Biochemist: The target is an HxlR family transcriptional regulator from Actinomycetes. What is the site like?

Structural biologist: It is mostly helical, with nonpolar patches bordered by loops and charged side chains. All the structures and binding effects we discuss are computed, not measured in a laboratory.

Biochemist: Here is the target: MSDYDVFLADCPARTTLEVVGHTWSVVVVVALGNGPLRYGELLDRIGGISNKMLTQTLARLRGNGLLTSADGWHELTGLGRSLLAPVRALAAWAEEHTGELLDARREGQDAQAVGSRGRAGAG

And the starting binder, 78 residues in three helices: SMTKEEMERLVKQLQRELEELIREAEEKDYDPVIIRIMRLFAVSLAEFQNTGGPPEVLKRLAARIRRHLRFVREELAQ

Folding the sequences together gives this model.
Amino acid sequence: MSDYDVFLADCPARTTLEVVGHTWSVVVVVALGNGPLRYGELLDRIGGISNKMLTQTLARLRGNGLLTSADGWHELTGLGRSLLAPVRALAAWAEEHTGELLDARREGQDAQAVGSRGRAGAG
Amino acid sequence: SMTKEEMERLVKQLQRELEELIREAEEKDYDPVIIRIMRLFAVSLAEFQNTGGPPEVLKRLAARIRRHLRFVREELAQ
């Protein structure tokens, strides 16, 4: 009975992976980074989010232990707050490197077009 | 330079543009990696709202967001 049974242990990384995979979740987590907010404040701050999506996102975050709700206020738990740094790092990465990603994607499309011989000029 | 109110308006505009394109892209089963990057830009906008900052920071972020939106719009139009 040792700590070496890591393979079967419940892993906080599973919760992190679920949050990262649901990108409205990460936006709501960051919006709550400065303290609790009411539903209407979240809806107003996160332009473009629908009531349905915000409700679903809050329920998902609450179900994963990342926020609590009381008296109309929504607030990150300690676990929820622990996600702020990694989420911010991912956002910073995207800001810095997305141009390179788009360039690589365009190059892949150009290489495929050259290999299939010009359907260019069809238009 | 931009006023605080102009910056708030631009943030809200960019948030709405991102969400509208995300909905279209999901509807067309577009590449989920690219869609998730659009959500990460929404995180950057939320962080700007949290911390504030000078207009040049927002202008740079806006330019990156709009470049990404243009790329995705062009691909979805094909």
């Amino acid at each position: 009975m040792s700590d070496y049974d890591v393979f079967l242990a419940d892993c906080p990384a599973r919760t992190t992976l679920e949050v990262v995979g649901h990108t409205w979740s990460v936006v709501v987590v960051v919006a709550l980074g400065n303290g609790p907010l009411r539903y209407g404040e979240l809806l107003d701050r996160i332009g473009g989010i629908s009531n349905k999506m915000l409700t679903q996102t809050l329920a998902r975050l609450r179900g994963n232990g990342l926020l609590t709700s009381a008296d109309g206020w929504h607030e990150l738990t300690g676990l929820g707050r622990s996600l702020l740094a990694p989420v911010r790092a991912l956002a910073a990465w995207a800001e810095e490197h997305t141009g390179e990603l788009l360039d690589a994607r365009r190059e892949g499309q150009d290489a495929q077009a050259v290999g299939s011989r010009g359907r260019a000029g069809a238009g | 330079s931009m006023t605080k109110e102009e910056m708030e308006r631009l943030v809200k505009q960019l948030q709405r543009e991102l969400e509208e394109l995300i909905r279209e892209a999901e509807e067309k089963d577009y590449d989920p990696v690219i869609i998730r990057i659009m959500r990460l830009f929404a995180v950057s906008l939320a962080e700007f709202q949290n911390t504030g900052g000078p207009p040049e920071v927002l202008k740079r972020l806006a330019a990156r967001i709009r470049r990404h939106l243009r790329f995705v719009r062009e691909e979805l139009a094909q």

Each design makes substitutions in the template, meaning the best binder so far. Binder H68, in helix 3, rests against target T98. How does H68L affect the thermodynamic favourability of binding?

Structural biologist: It is predicted to rise sharply, so H68L enters the template. Leucine meets target L102, while binder F41 gains contact with target A94 and binder R67 hydrogen-bonds to the backbone of target G99. A nonpolar side chain probably suits this patch better than histidine.

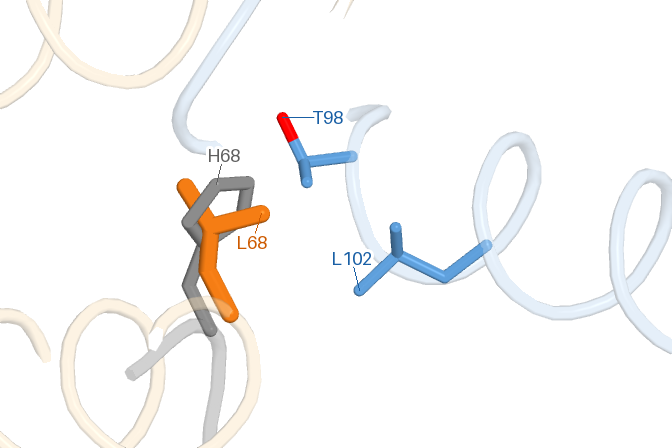
H68L beside target T98 and L102, with the old side chain gray, the new one orange and target residues blue. Only one of the repeated predictions is pictured each time, with dashes for its possible hydrogen bonds; the description keeps to bonds found in a majority of the models.

Biochemist: Binder A46, in helix 2, touches target V30, and F71, in helix 3, lies against target L102, R105 and R106. Would A46S/F71I bind more weakly than the template, or more strongly?

Structural biologist: Far more weakly, by prediction. Serine still touches V30, but isoleucine keeps only L102, and binder E74 loses its salt bridge to target R106. Losing the broad ring may be costly, though the serine could also contribute.

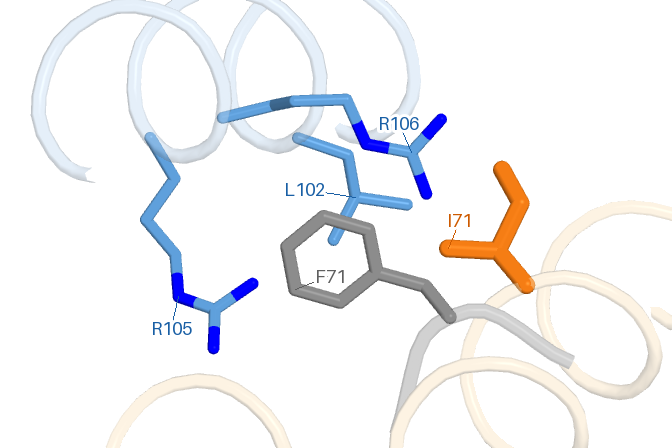
F71I with target L102, R105 and R106.

Biochemist: Binder N50, in helix 2, hydrogen-bonds to target R45 and the V30 backbone, and through its own backbone to target N34. Does N50L gain or lose affinity?

Structural biologist: It loses a great deal of predicted affinity. Leucine contacts target V30, A31 and R45, but the hydrogen bonds disappear, and nonpolar packing apparently cannot replace them.

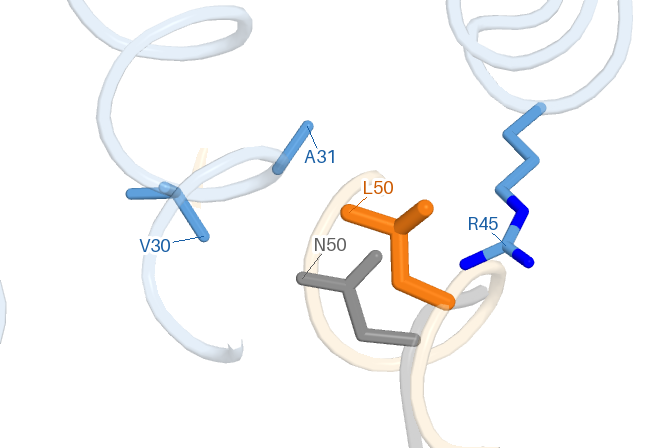
N50L with target V30, A31 and R45, the old binder laid onto the new pose.

Biochemist: Also in helix 2, R39 hydrogen-bonds to target T23, and L40 sits among target L90, A91 and A94. Is binding preserved, improved or reduced following R39H/L40R?

Structural biologist: Greatly reduced, in the prediction. The binder cannot be placed reliably, so its new contacts are unknown. A charge on that nonpolar patch is a plausible cause, but the two effects cannot be separated.

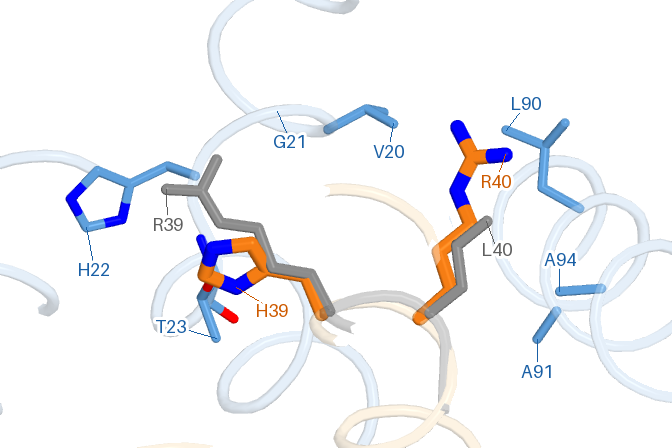
R39H/L40R laid onto the earlier design's pose, near target T23, L90, A91 and A94.

Biochemist: What does L40W alone, at that same patch, do to the favourability of binding?

Structural biologist: It falls steeply in the model. Tryptophan keeps only target A94, and binder I37 and V43 lose target L101 and V87, respectively. The ring is probably too bulky for a space that fits leucine.

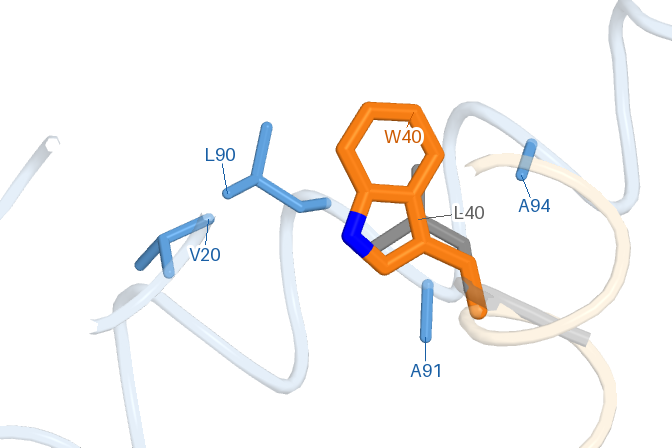
L40W with target V20, L90, A91 and A94.

Biochemist: E47, in helix 2, forms a salt bridge with target R88. R67, in helix 3, forms one with target D103, besides bonding to the G99 backbone. Would E47V/R67G bind more weakly or more strongly?

Structural biologist: Much weaker binding is expected. Valine touches R88 without pairing with its charge, and glycine makes no lasting contact. The lost salt bridges probably matter, though their shares are unknown.

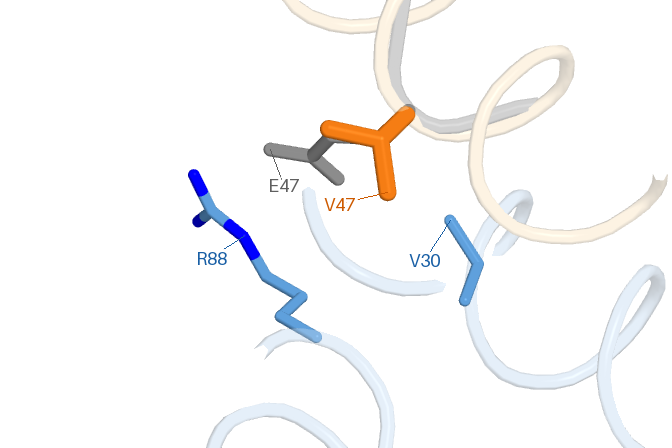
E47V with target V30 and R88.

Biochemist: R64, in helix 3, lies along target E95 and hydrogen-bonds to its backbone. Does R64D gain or lose affinity?

Structural biologist: It is predicted to lose heavily. Aspartate only grazes E95. It is short, cannot donate that hydrogen bond, and is probably repelled by target E95 and E96.

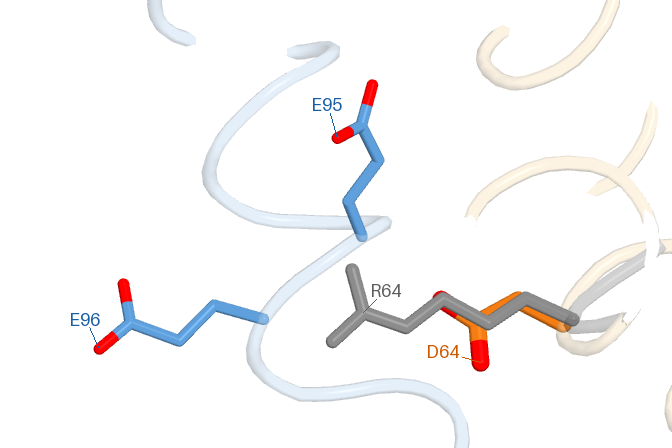
R64D with target E95 and E96.

Biochemist: Y30, in a binder loop, just brushes target R105. Does Y30F preserve, improve or reduce binding?

Structural biologist: Predicted binding is preserved, and the template keeps tyrosine. Phenylalanine has no stable contact with the target, so the hydroxyl seems to add little at this edge.

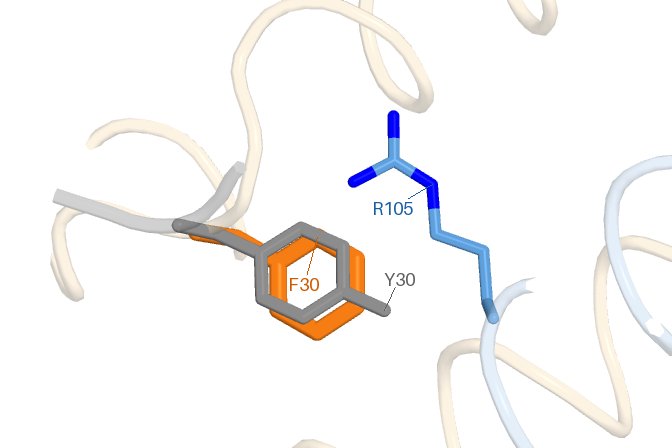
Y30F with target R105.

Biochemist: E74, in helix 3, pairs with target R106. How does E74D affect the favourability of binding?

Structural biologist: It is essentially unaffected in the model, so E74 stays. The shorter aspartate loses the salt bridge, which suggests that this pair contributes little, perhaps because water competes for both charges.

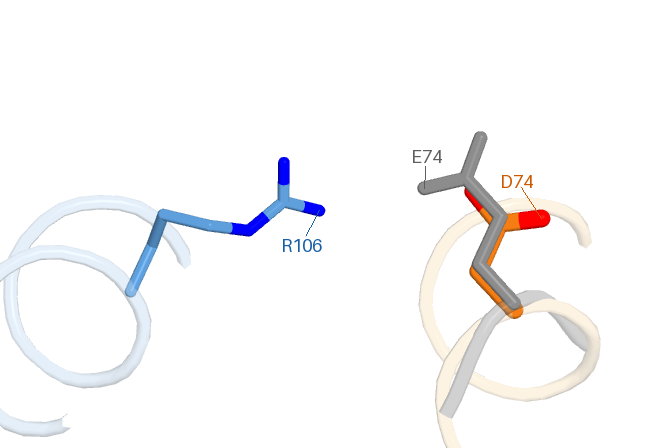
E74D with target R106.

Biochemist: E19, in helix 1, touches target W24, and binder F71 still covers target L102, R105 and R106. Would E19A/F71Y bind more weakly or more strongly?

Structural biologist: More strongly, by prediction, and both substitutions join the template. Alanine fits against target W24 and G48, while tyrosine keeps L102 and R106 and hydrogen-bonds to R105. Either removing a charge beside the tryptophan or adding that bond could help; this design cannot tell them apart.

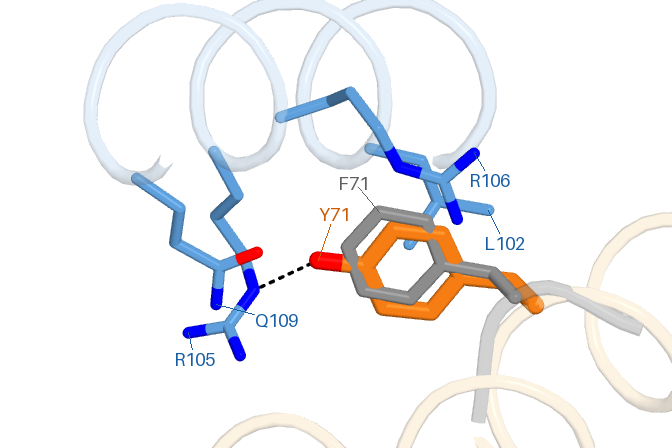
F71Y with target L102, R105, R106 and Q109.

Biochemist: In this template, binder A46 only skims target V27, V30 and A31. Does A46V gain or lose affinity?

Structural biologist: It gains predicted affinity and is carried forward. Valine settles against V30 and A31, and binder R39, A42 and Y71 add packing against target W24, V27 and R105, respectively. The larger nonpolar side chain probably fills space that alanine leaves empty.

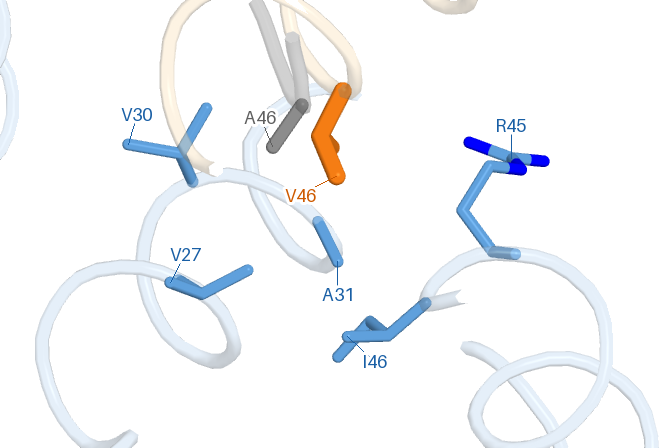
A46V with target V27, V30, A31, R45 and I46.

Biochemist: In helix 2, I34 touches target R105 and S44 hydrogen-bonds to target E95. Is binding preserved, improved or reduced following I34Q/S44I?

Structural biologist: Modelled binding is sharply reduced. Glutamine still touches R105, while the new isoleucine meets target A91 and E95 without the hydrogen bond. Other contacts shift, with binder I37 and F41 losing target T98 and A94. Crowding at position 44 could be responsible, but I34Q may share the blame.

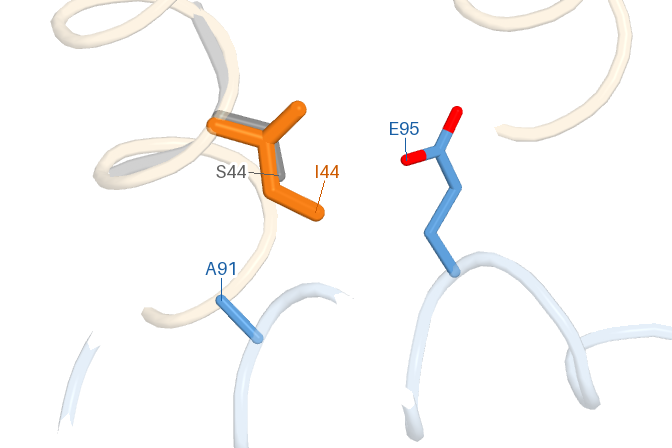
S44I with target A91 and E95.

Biochemist: F41, in helix 2, spans target A94, E95 and T98. How does F41N affect the favourability of binding?

Structural biologist: It goes down in the prediction. Asparagine hardly reaches A94 and T98, and binder A42 loses target V27. A small polar group probably cannot cover the target helix as the ring does.

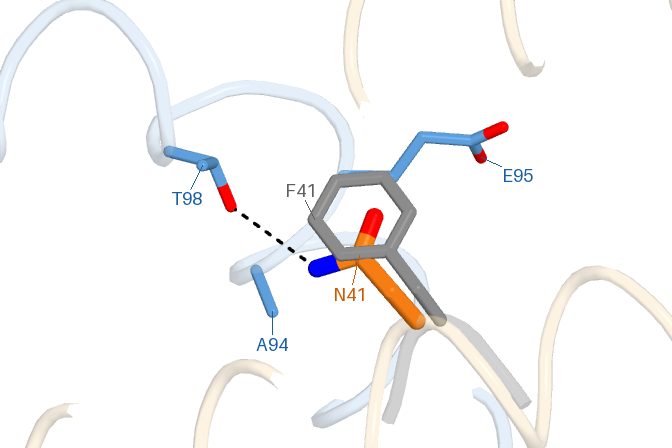
F41N with target A94, E95 and T98.

Biochemist: Back to binder R64, on the backbone of target E95. Would R64K bind more weakly or more strongly?

Structural biologist: Probably neither; the predictions are roughly equal, and arginine stays. Lysine keeps both the packing and the hydrogen bond. Taken with R64D, this suggests that the position needs a long, positively charged donor.

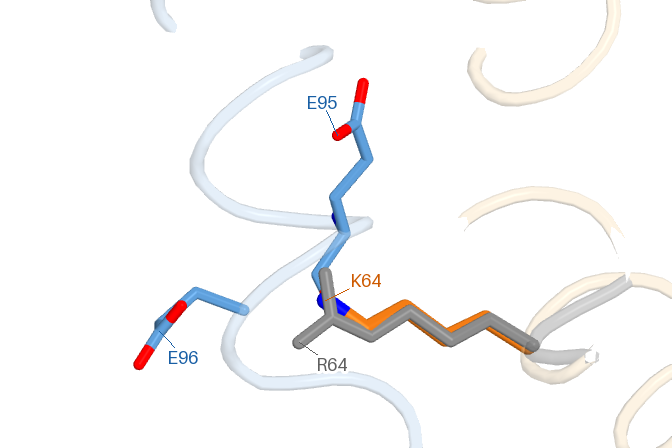
R64K with target E95 and E96.

Biochemist: Binder A19 sits against target W24 and G48, and binder N50 bonds to target V30, N34 and R45. Does A19K/N50V gain or lose affinity?

Structural biologist: A large loss is predicted. Lysine keeps only G48, and binder I22 and R39 also lose W24. Valine touches target A31 and N34 and retains the backbone bond to N34, but loses the bonds to V30 and R45. That echoes N50L, although either substitution could hurt.

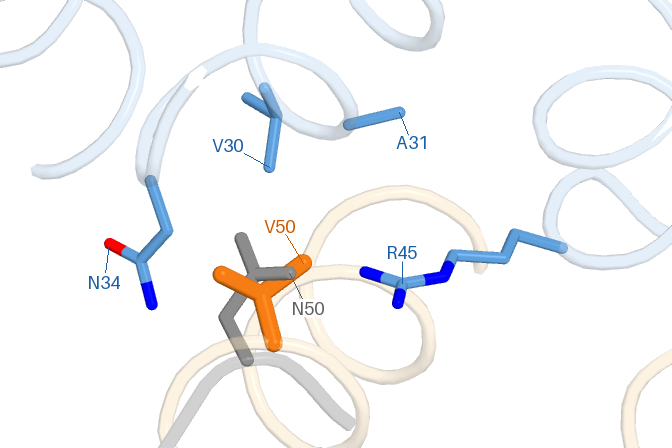
N50V with target V30, A31, N34 and R45.

Biochemist: K12, in helix 1, forms a salt bridge with target D44 and hydrogen-bonds to its backbone. Does K12S preserve, improve or reduce binding?

Structural biologist: Computed binding is preserved, and the template is unchanged. Serine makes no persistent contact, so the contacts alone do not explain why the cost is so small.

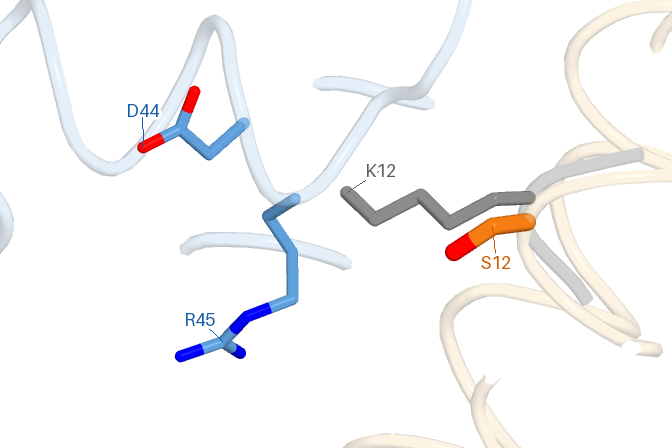
K12S with target D44 and R45.

Biochemist: Binder Y71 covers target L102, R105 and R106 and hydrogen-bonds to R105. How does Y71F affect the favourability of binding?

Structural biologist: It is predicted to stay about level, so tyrosine remains. Phenylalanine keeps the packing without the hydrogen bond. The ring therefore seems to matter more than the hydroxyl, which points to E19A as the likelier source of the gain in E19A/F71Y.

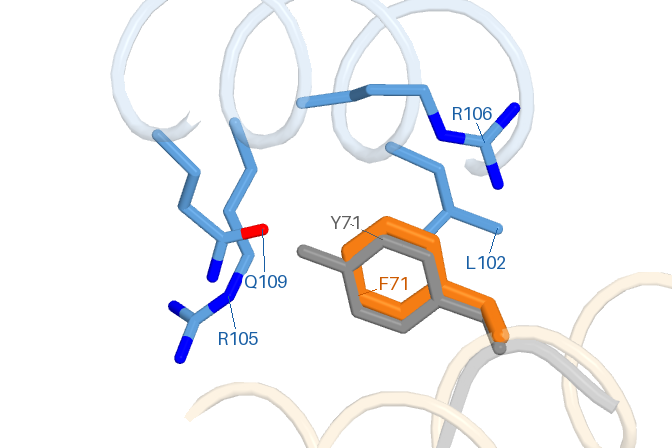
Y71F with target L102, R105, R106 and Q109.

Biochemist: A42, in helix 2, touches target V27. Would A42W bind more weakly or more strongly?

Structural biologist: More weakly, in the model. Tryptophan reaches target W24, V27, I46 and G48, but binder A19, I22 and R39 all lose their hold on W24. It seems to make its contacts by displacing those of its neighbours.

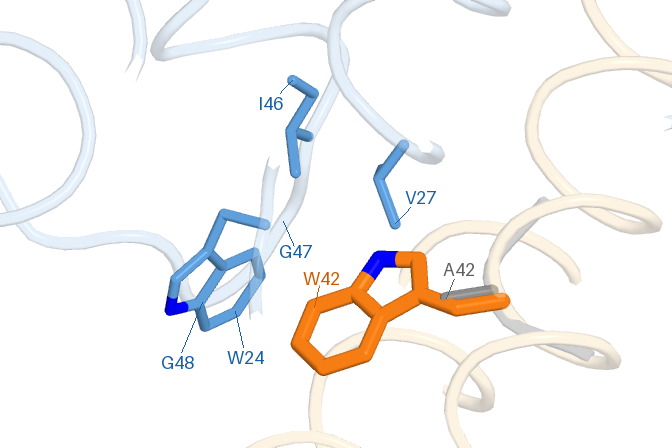
A42W with target W24, V27, I46, G47 and G48.

Biochemist: Which design ranks best overall?

Structural biologist: The one carrying E19A/A46V/H68L/F71Y. It is predicted to bind far better than the start, with a confidently modelled interface.

Its sequence is: SMTKEEMERLVKQLQRELAELIREAEEKDYDPVIIRIMRLFAVSLVEFQNTGGPPEVLKRLAARIRRLLRYVREELAQ

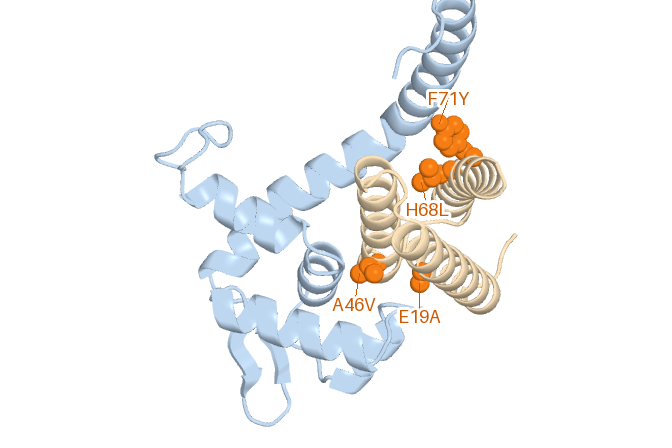
The whole final complex, with the target pale blue, the binder pale orange and side chains that differ from the start as orange spheres.

Biochemist: So what does this target want from a binder?

Structural biologist: The predictions favour a closely fitted nonpolar face on helix 2. That means leucine at 40 against target L90, A91 and A94, phenylalanine at 41 over target A94, E95 and T98, and valine at 46 on target V30 and A31. Binder V43 lies amid this face, though no design varies it. On helix 3 they favour leucine at 68 and an aromatic ring at 71, both against target L102. Small side chains seem best at 19 and 42, leaving room for target W24.

Among polar residues, they favour asparagine at 50 for its hydrogen bonds, and arginine or lysine at 64 for the backbone of target E95. Binder S44, E47 and R67 look worth keeping, as do I34 and R39, although that evidence comes only from paired substitutions. Positions 12, 30 and 74 tolerate the changes tried.

The predictions argue against tryptophan at 40 or 42, a small polar residue at 41, a nonpolar one at 50 and a negative charge at 64.